# Mutating a minibinder against a Providencia tail fiber assembly protein

The target, a tail fiber assembly protein from Providencia, or possibly one domain of it: MTEKNYYYSASTNAFYPVSLEQDYIDASTFPSDAMLVENAVFEEFTRVNSGKVRATNEKGLPVWIEAPEPTQTELIAEAEYQKQALLTEATAAIAPLQDAVDLGIATDAEREQLRVWKEYRVQVNRVDVGLGLDINWPVKPK

The starting design, a 68-residue minibinder: SKEIRRELIRLLPKIEKQIEEIFSSREFRRFVAGNPDAADFFRDYAAQLRSNLHQAMEAVLRLIDEEQ

The predicted pose of the binder on its target:
Amino acid sequence: MTEKNYYYSASTNAFYPVSLEQDYIDASTFPSDAMLVENAVFEEFTRVNSGKVRATNEKGLPVWIEAPEPTQTELIAEAEYQKQALLTEATAAIAPLQDAVDLGIATDAEREQLRVWKEYRVQVNRVDVGLGLDINWPVKPK
Amino acid sequence: SKEIRRELIRLLPKIEKQIEEIFSSREFRRFVAGNPDAADFFRDYAAQLRSNLHQAMEAVLRLIDEEQ
Repeated sequence: MTEKNYYYSASTNAFYPVSLEQDYIDASTFPSDAMLVENAVFEEFTRVNSGKVRATNEKGLPVWIEAPEPTQTELIAEAEYQKQALLTEATAAIAPLQDAVDLGIATDAEREQLRVWKEYRVQVNRVDVGLGLDINWPVKPK
Repeated sequence: SKEIRRELIRLLPKIEKQIEEIFSSREFRRFVAGNPDAADFFRDYAAQLRSNLHQAMEAVLRLIDEEQ
């Protein structure tokens, strides 16, 4: 005999444990459209499904749909995050090389690496994150 | 108390929504796409985490009731 331990609510797109039903009612947070579902439904639709998000079908039950396209705001925020991460990485690579030059003990290889990383950091700093998917990211030094 | 009980219950759906947002984010999808072993691991982890959260909530509510 299969137990059903969860409700699903289409209006909230969420699952509610049966064991807490009265607590939800007492807190005025139990959705009026809650529907008892098989535990397998809860397990399937609370797992990670790459590229998909849970939505509700015409019968009020969960289904997988393709994840929505990213907004321009999301793309800009992701690009800004990437830009700052690359600037931080480049700065960390530059610091010991610059110290070696400043102390007069840098090797020829270290001087060349310093030049390459500094050029890269300038290029990253000039990236226009407003271009979103059209950004032409500089190639990281080896 | 009854008020603490209600506050905890109201918090539960918010926590579950945050869990869903983390695992459906574009950042997480990129990480999983580049790491097949991570994809397998996290496939069931989110569901298990939510089940554990429900069990923990039931335990906490029971302790609150016993303090009365």

The site ran from the target's strand residues Tyr6, Phe15 and Pro17, past the helices carrying Tyr24 and Phe42 and the loop at Arg47 and Val48, to the helix bearing Glu78. All structures and outcomes here are unverified predictions from a structural model, not measurements.

Each mutant was built on, and compared with, the best design so far, called the reference. The first reference was the starting design, which the model could not place reliably on the target.

## Positions across the binder's three helices

Mutant D44S showed a loss of predicted affinity. It removed a negative charge from helix 3, but neither version docked convincingly, so no contact could explain the drop.

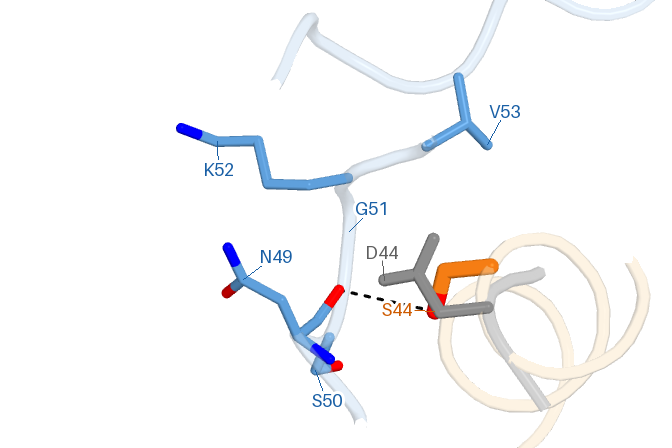
D44S near target residues Asn49 to Val53, with the old binder laid onto the new pose, the old side chain gray, the new one orange and the target's residues blue. Dashes in these pictures mark polar contacts in a single prediction; the discussion ignores those that don't recur across predictions.

In the R6Y/I9E mutant, predicted recognition of the target was poorer than in the reference. Helix 1 traded a cation for a ring and a hydrophobic side chain for an acid. The pose stayed uncertain, and neither mutation could be singled out.

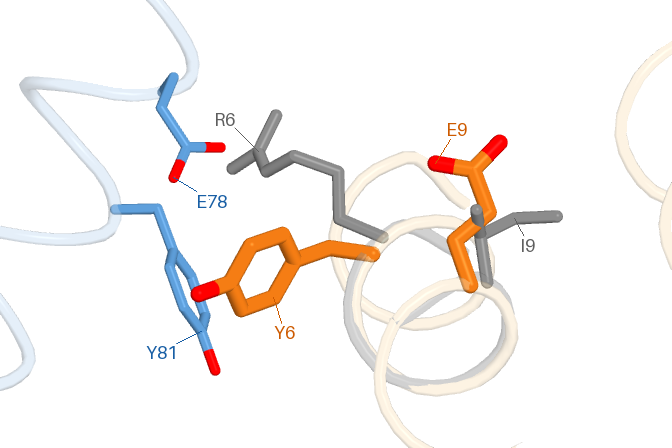
R6Y/I9E with target Glu78 and Tyr81, the old binder laid onto the new pose.

With F28V, the binder was expected to bind less readily. Valine offers much less packing surface than phenylalanine, but without a dependable pose the role of this helix 2 position was unclear.

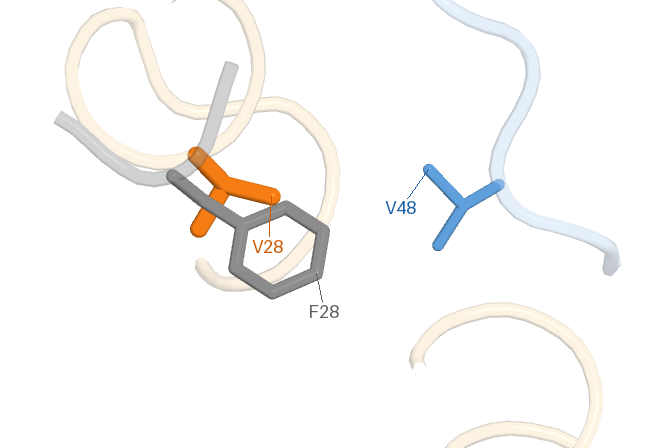
F28V with target Val48.

The I9Y mutant was modelled to bind worse. An aromatic ring in helix 1 left the placement just as unresolved, giving no structural explanation.

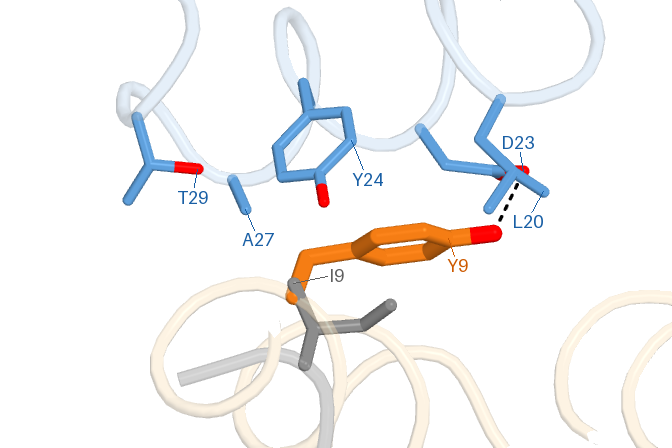
I9Y with target Leu20, Asp23, Tyr24, Ala27 and Thr29.

R6K/R26P, compared with the reference, was computed to bind better, and a well-defined complex emerged. Lys6 in helix 1 rested against target Ala27, and Pro26 against target Pro70. Proline can stabilize the start of a helix and may have done so for helix 2, although the mutations were never tested apart. Both were carried forward.

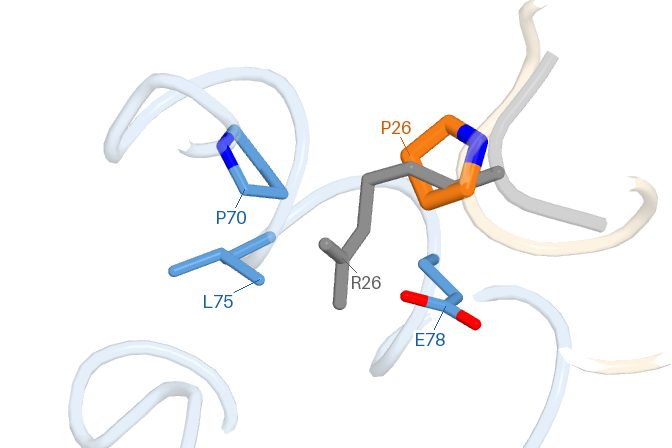
R26P with target Pro70, Leu75 and Glu78.

## Charged positions at the interface

The E20K mutant, set against the new reference, was a weaker predicted binder. Glu20 in helix 1 had formed a salt bridge with target Arg54. Lysine could not make that pairing, and the model no longer settled on a pose.

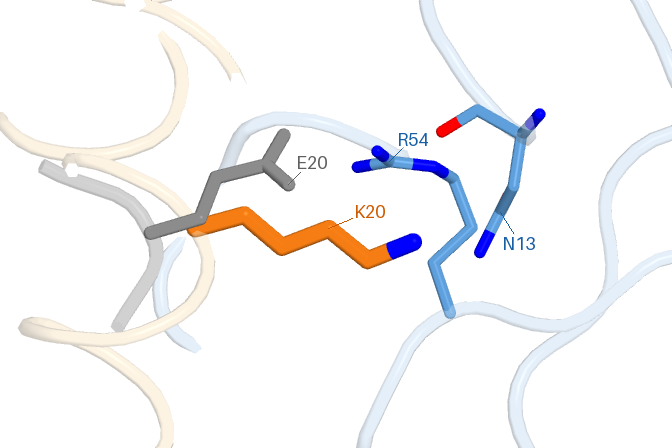
E20K laid onto the earlier pose, with target Asn13 and Arg54.

Mutant R43K left predicted affinity about level. Arg43 in helix 3 had leaned on target Arg47, despite their like charges, and shared a backbone-to-backbone hydrogen bond with target Val48. Lysine kept both the packing and the bond, which needs no particular side chain. Arg43 stayed.

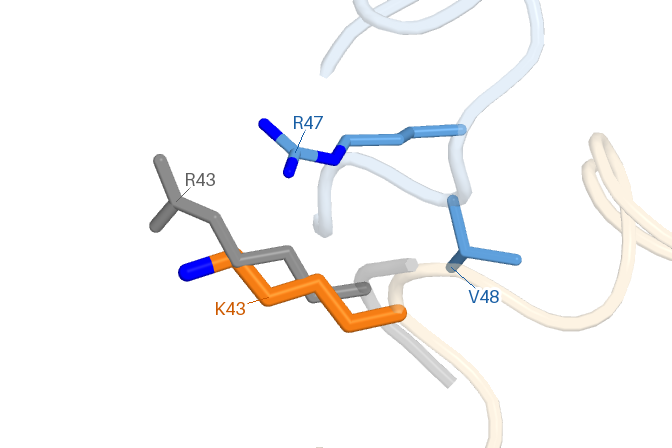
R43K with target Arg47 and Val48.

In the R30Y mutant, computed recognition was far poorer than in the reference. Arg30 in helix 2 had lain against target Glu78 and formed a salt bridge with it. With neutral tyrosine the docking became unreliable, suggesting that this charge pair was an anchor.

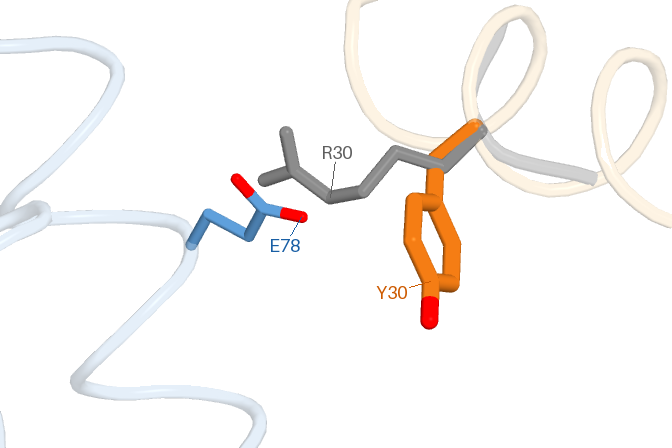
R30Y laid onto the earlier pose, with target Glu78.

With E20L, the binder was predicted to engage the target less readily, and its placement became doubtful. Leucine and lysine both gave up the salt bridge to target Arg54, so the missing acid was a likelier cause than charge repulsion alone.

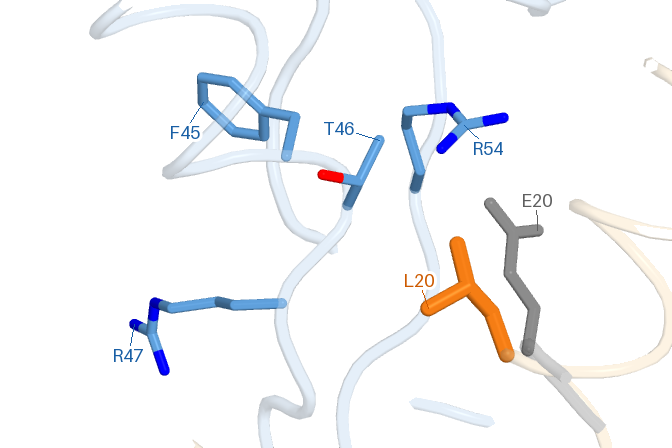
E20L with target Phe45, Thr46, Arg47 and Arg54.

## Around target Val48, Phe15 and Leu20

The A46Q mutant was modelled to bind far worse. Ala46 in helix 3 had only grazed target Thr46 and Val48, yet glutamine left no trustworthy pose. The small methyl group probably let the helix approach more closely than a longer, polar side chain could.

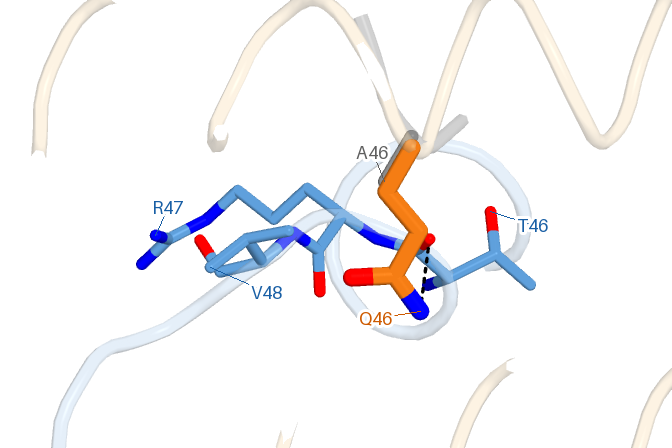
A46Q with target Thr46, Arg47 and Val48.

E16R/F28Y, compared with the reference, was much worse in computed binding. Glu16 in helix 1 had brushed target Phe15, and Phe28 had sat against target Val48. The complex lost its definition, but this mutant alone could not show which mutation was responsible.

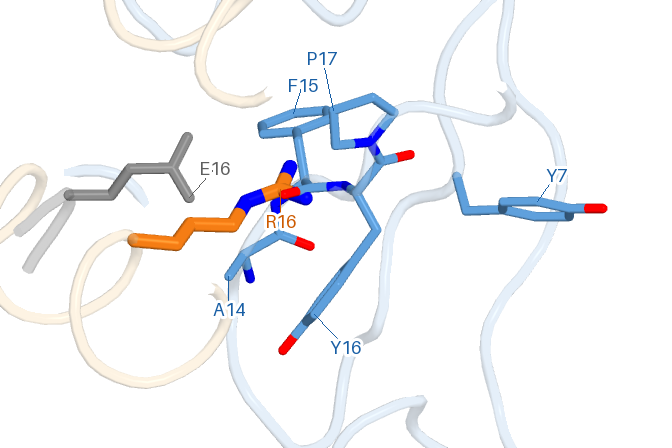
E16R laid onto the earlier pose, with target Tyr7, Ala14, Phe15, Tyr16 and Pro17.

The M57L mutant, set against the reference, was a far weaker predicted binder, with no clear docking position. Met57 in helix 3 had made only glancing contact with target Leu20, which hardly explained so large a drop. Branched leucine may have fitted less well than flexible methionine.

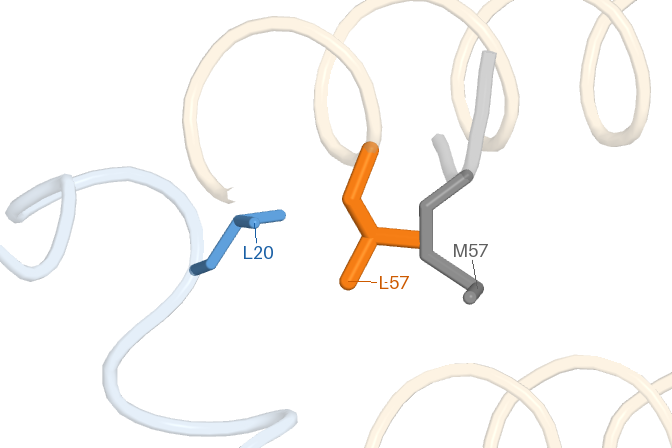
M57L with target Leu20.

Mutant F28Y gave roughly unchanged predicted affinity and was not kept. Tyrosine touched target Val48 more lightly than phenylalanine had, while binder Met57 and Glu58 settled against target Leu20 and Ser19, respectively. This tolerance pointed to E16R, alone or in combination, as the source of the double mutant's loss.

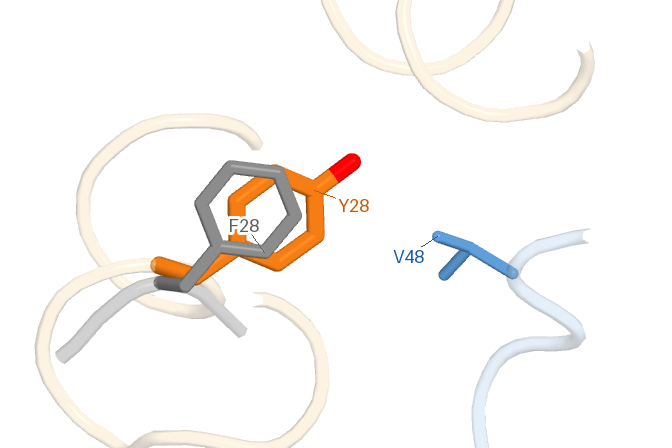
F28Y with target Val48, the old binder laid onto the new pose.

## Helix 3 and target Phe42

In the H54F mutant, predicted recognition improved over the reference. His54 had packed against target Pro17 and Phe42, and phenylalanine kept both while also reaching target Tyr6. A larger, nonpolar ring plausibly suited this aromatic patch. Elsewhere, binder Leu12 met target Tyr24, binder Met57 packed against target Leu20, and binder Arg50 hydrogen-bonded to the backbone of target Thr46. H54F joined the reference.

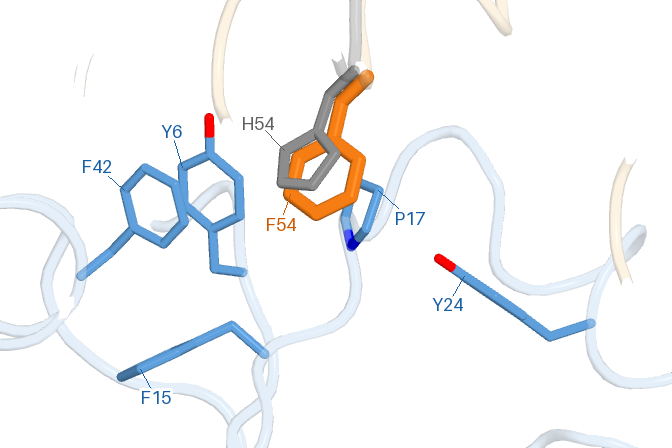
H54F with target Tyr6, Phe15, Pro17, Tyr24 and Phe42.

With R50L, the binder was expected to bind much as before. Leucine still lay against target Thr46 but could not make arginine's hydrogen bond to its backbone, and binder Ala47 lost its packing with target Arg47. That bond appeared dispensable, though the reference retained Arg50.

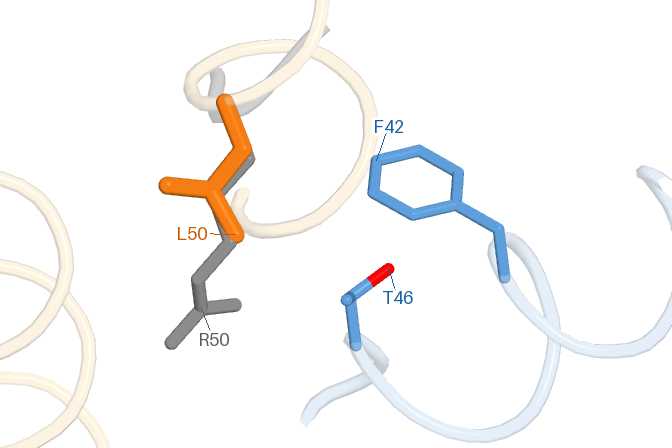
R50L with target Phe42 and Thr46.

## Around target Ala27, Glu78 and Glu43

The R10K mutant was modelled to bind about as well and was set aside. Arg10 in helix 1 had hydrogen-bonded to the backbone of target Ala27. Lysine simply rested against that residue, while binder Arg29 gained contact with target Ala67. Either long, basic side chain seemed to serve.

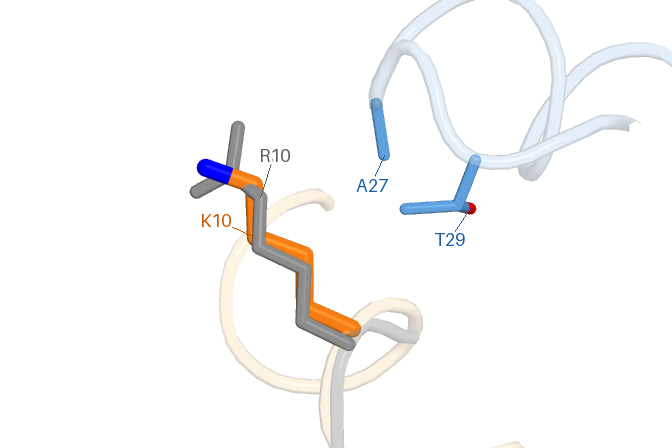
R10K with target Ala27 and Thr29.

E27R, compared with the reference, was computed to bind better. Glu27 in helix 2 had no consistent partner, whereas arginine lightly touched target Glu78 and Gln82. Replacing an acid with a base near that glutamate probably improved the electrostatics, even without a salt bridge. New packing also appeared between binder Arg29 and target Ala67, binder Ala46 and target Arg47, and binder Arg50 and target Phe42. E27R was carried forward.

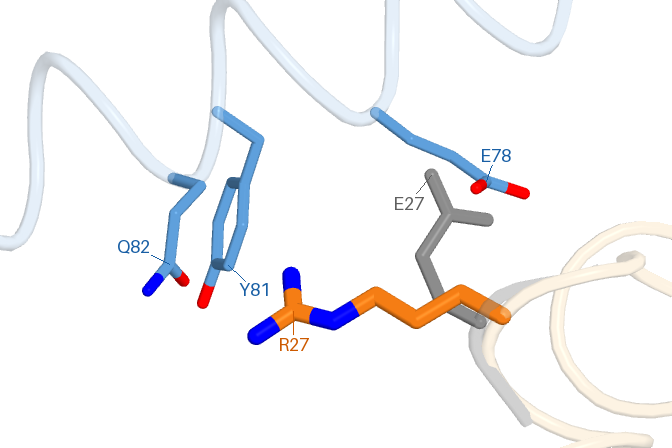
E27R with target Glu78, Tyr81 and Gln82, the old binder laid onto the new pose.

The P13V mutant, set against the reference, was a stronger predicted binder. Pro13 had packed against target Tyr24, and valine extended this to target Thr29. It also restored a backbone amide hydrogen within helix 1, which may have steadied the helix. Binder Lys6 gained contact with target Asp26, while binder Ile9 left target Leu20 and binder Arg50 lost its hydrogen bond to target Thr46. P13V entered the reference.

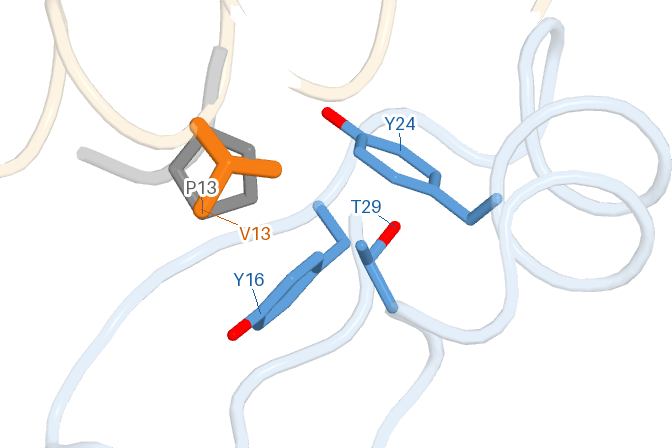
P13V with target Tyr16, Tyr24 and Thr29.

Mutant S51K produced little change in predicted affinity and was not adopted. Ser51 in helix 3 had skimmed target Tyr6 and Phe42. Lysine packed against target Phe42 and Glu43, forming a salt bridge with the latter. Binder Arg50 regained its bond to target Thr46, but binder Arg29 lost a hydrogen bond to the backbone of target Pro68. That trade, or the cost of ordering a flexible lysine, may have offset the new bridge.

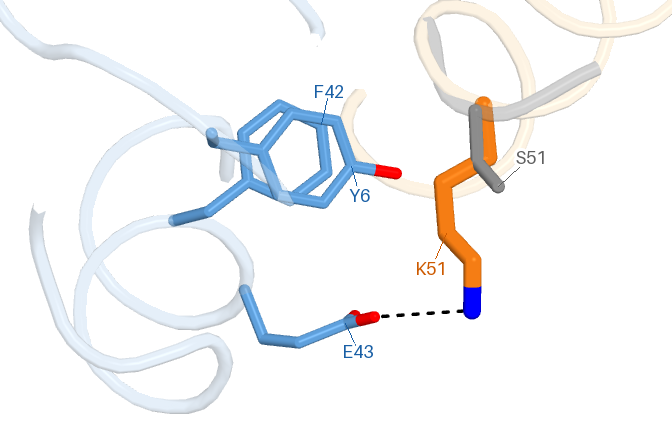
S51K with target Tyr6, Phe42 and Glu43.

## The whole interface

The best design combined R6K, P13V, R26P, E27R and H54F. It docked with confidence and was predicted to bind far better than the starting design.

Its sequence: SKEIRKELIRLLVKIEKQIEEIFSSPRFRRFVAGNPDAADFFRDYAAQLRSNLFQAMEAVLRLIDEEQ

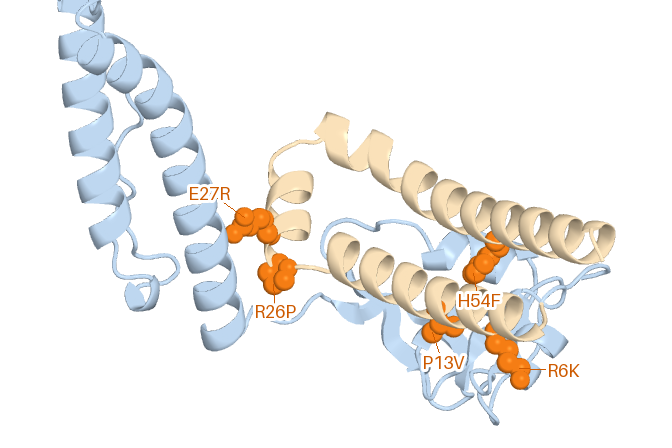
The final complex, with the target pale blue, the binder pale orange and the side chains that differ from the start as orange spheres.

The predictions favored nonpolar side chains over the target's aromatic residues: phenylalanine at binder position 54 against target Tyr6, Pro17 and Phe42, and valine at 13 against target Tyr24 and Thr29. They also favored a small alanine at binder position 46, methionine at 57 beside target Leu20, and an aromatic ring at 28 by target Val48. Lysine at 6 and proline at 26 were supported only as a pair.

For charges, the model preferred an acid at binder position 20 facing target Arg54, and arginines at 27 and 30 near target Glu78. Salt bridges also joined binder Arg5 to target Asp23 and binder Asp44 to target Arg47, though neither was probed in a docked design. Binder positions 10, 43, 50 and 51 each tolerated the substitution tried.

The changes to avoid, by these predictions, were breaking the binder's salt bridges at 20 and 30, enlarging position 46, putting leucine at 57 and, less certainly, reversing the charge at 16.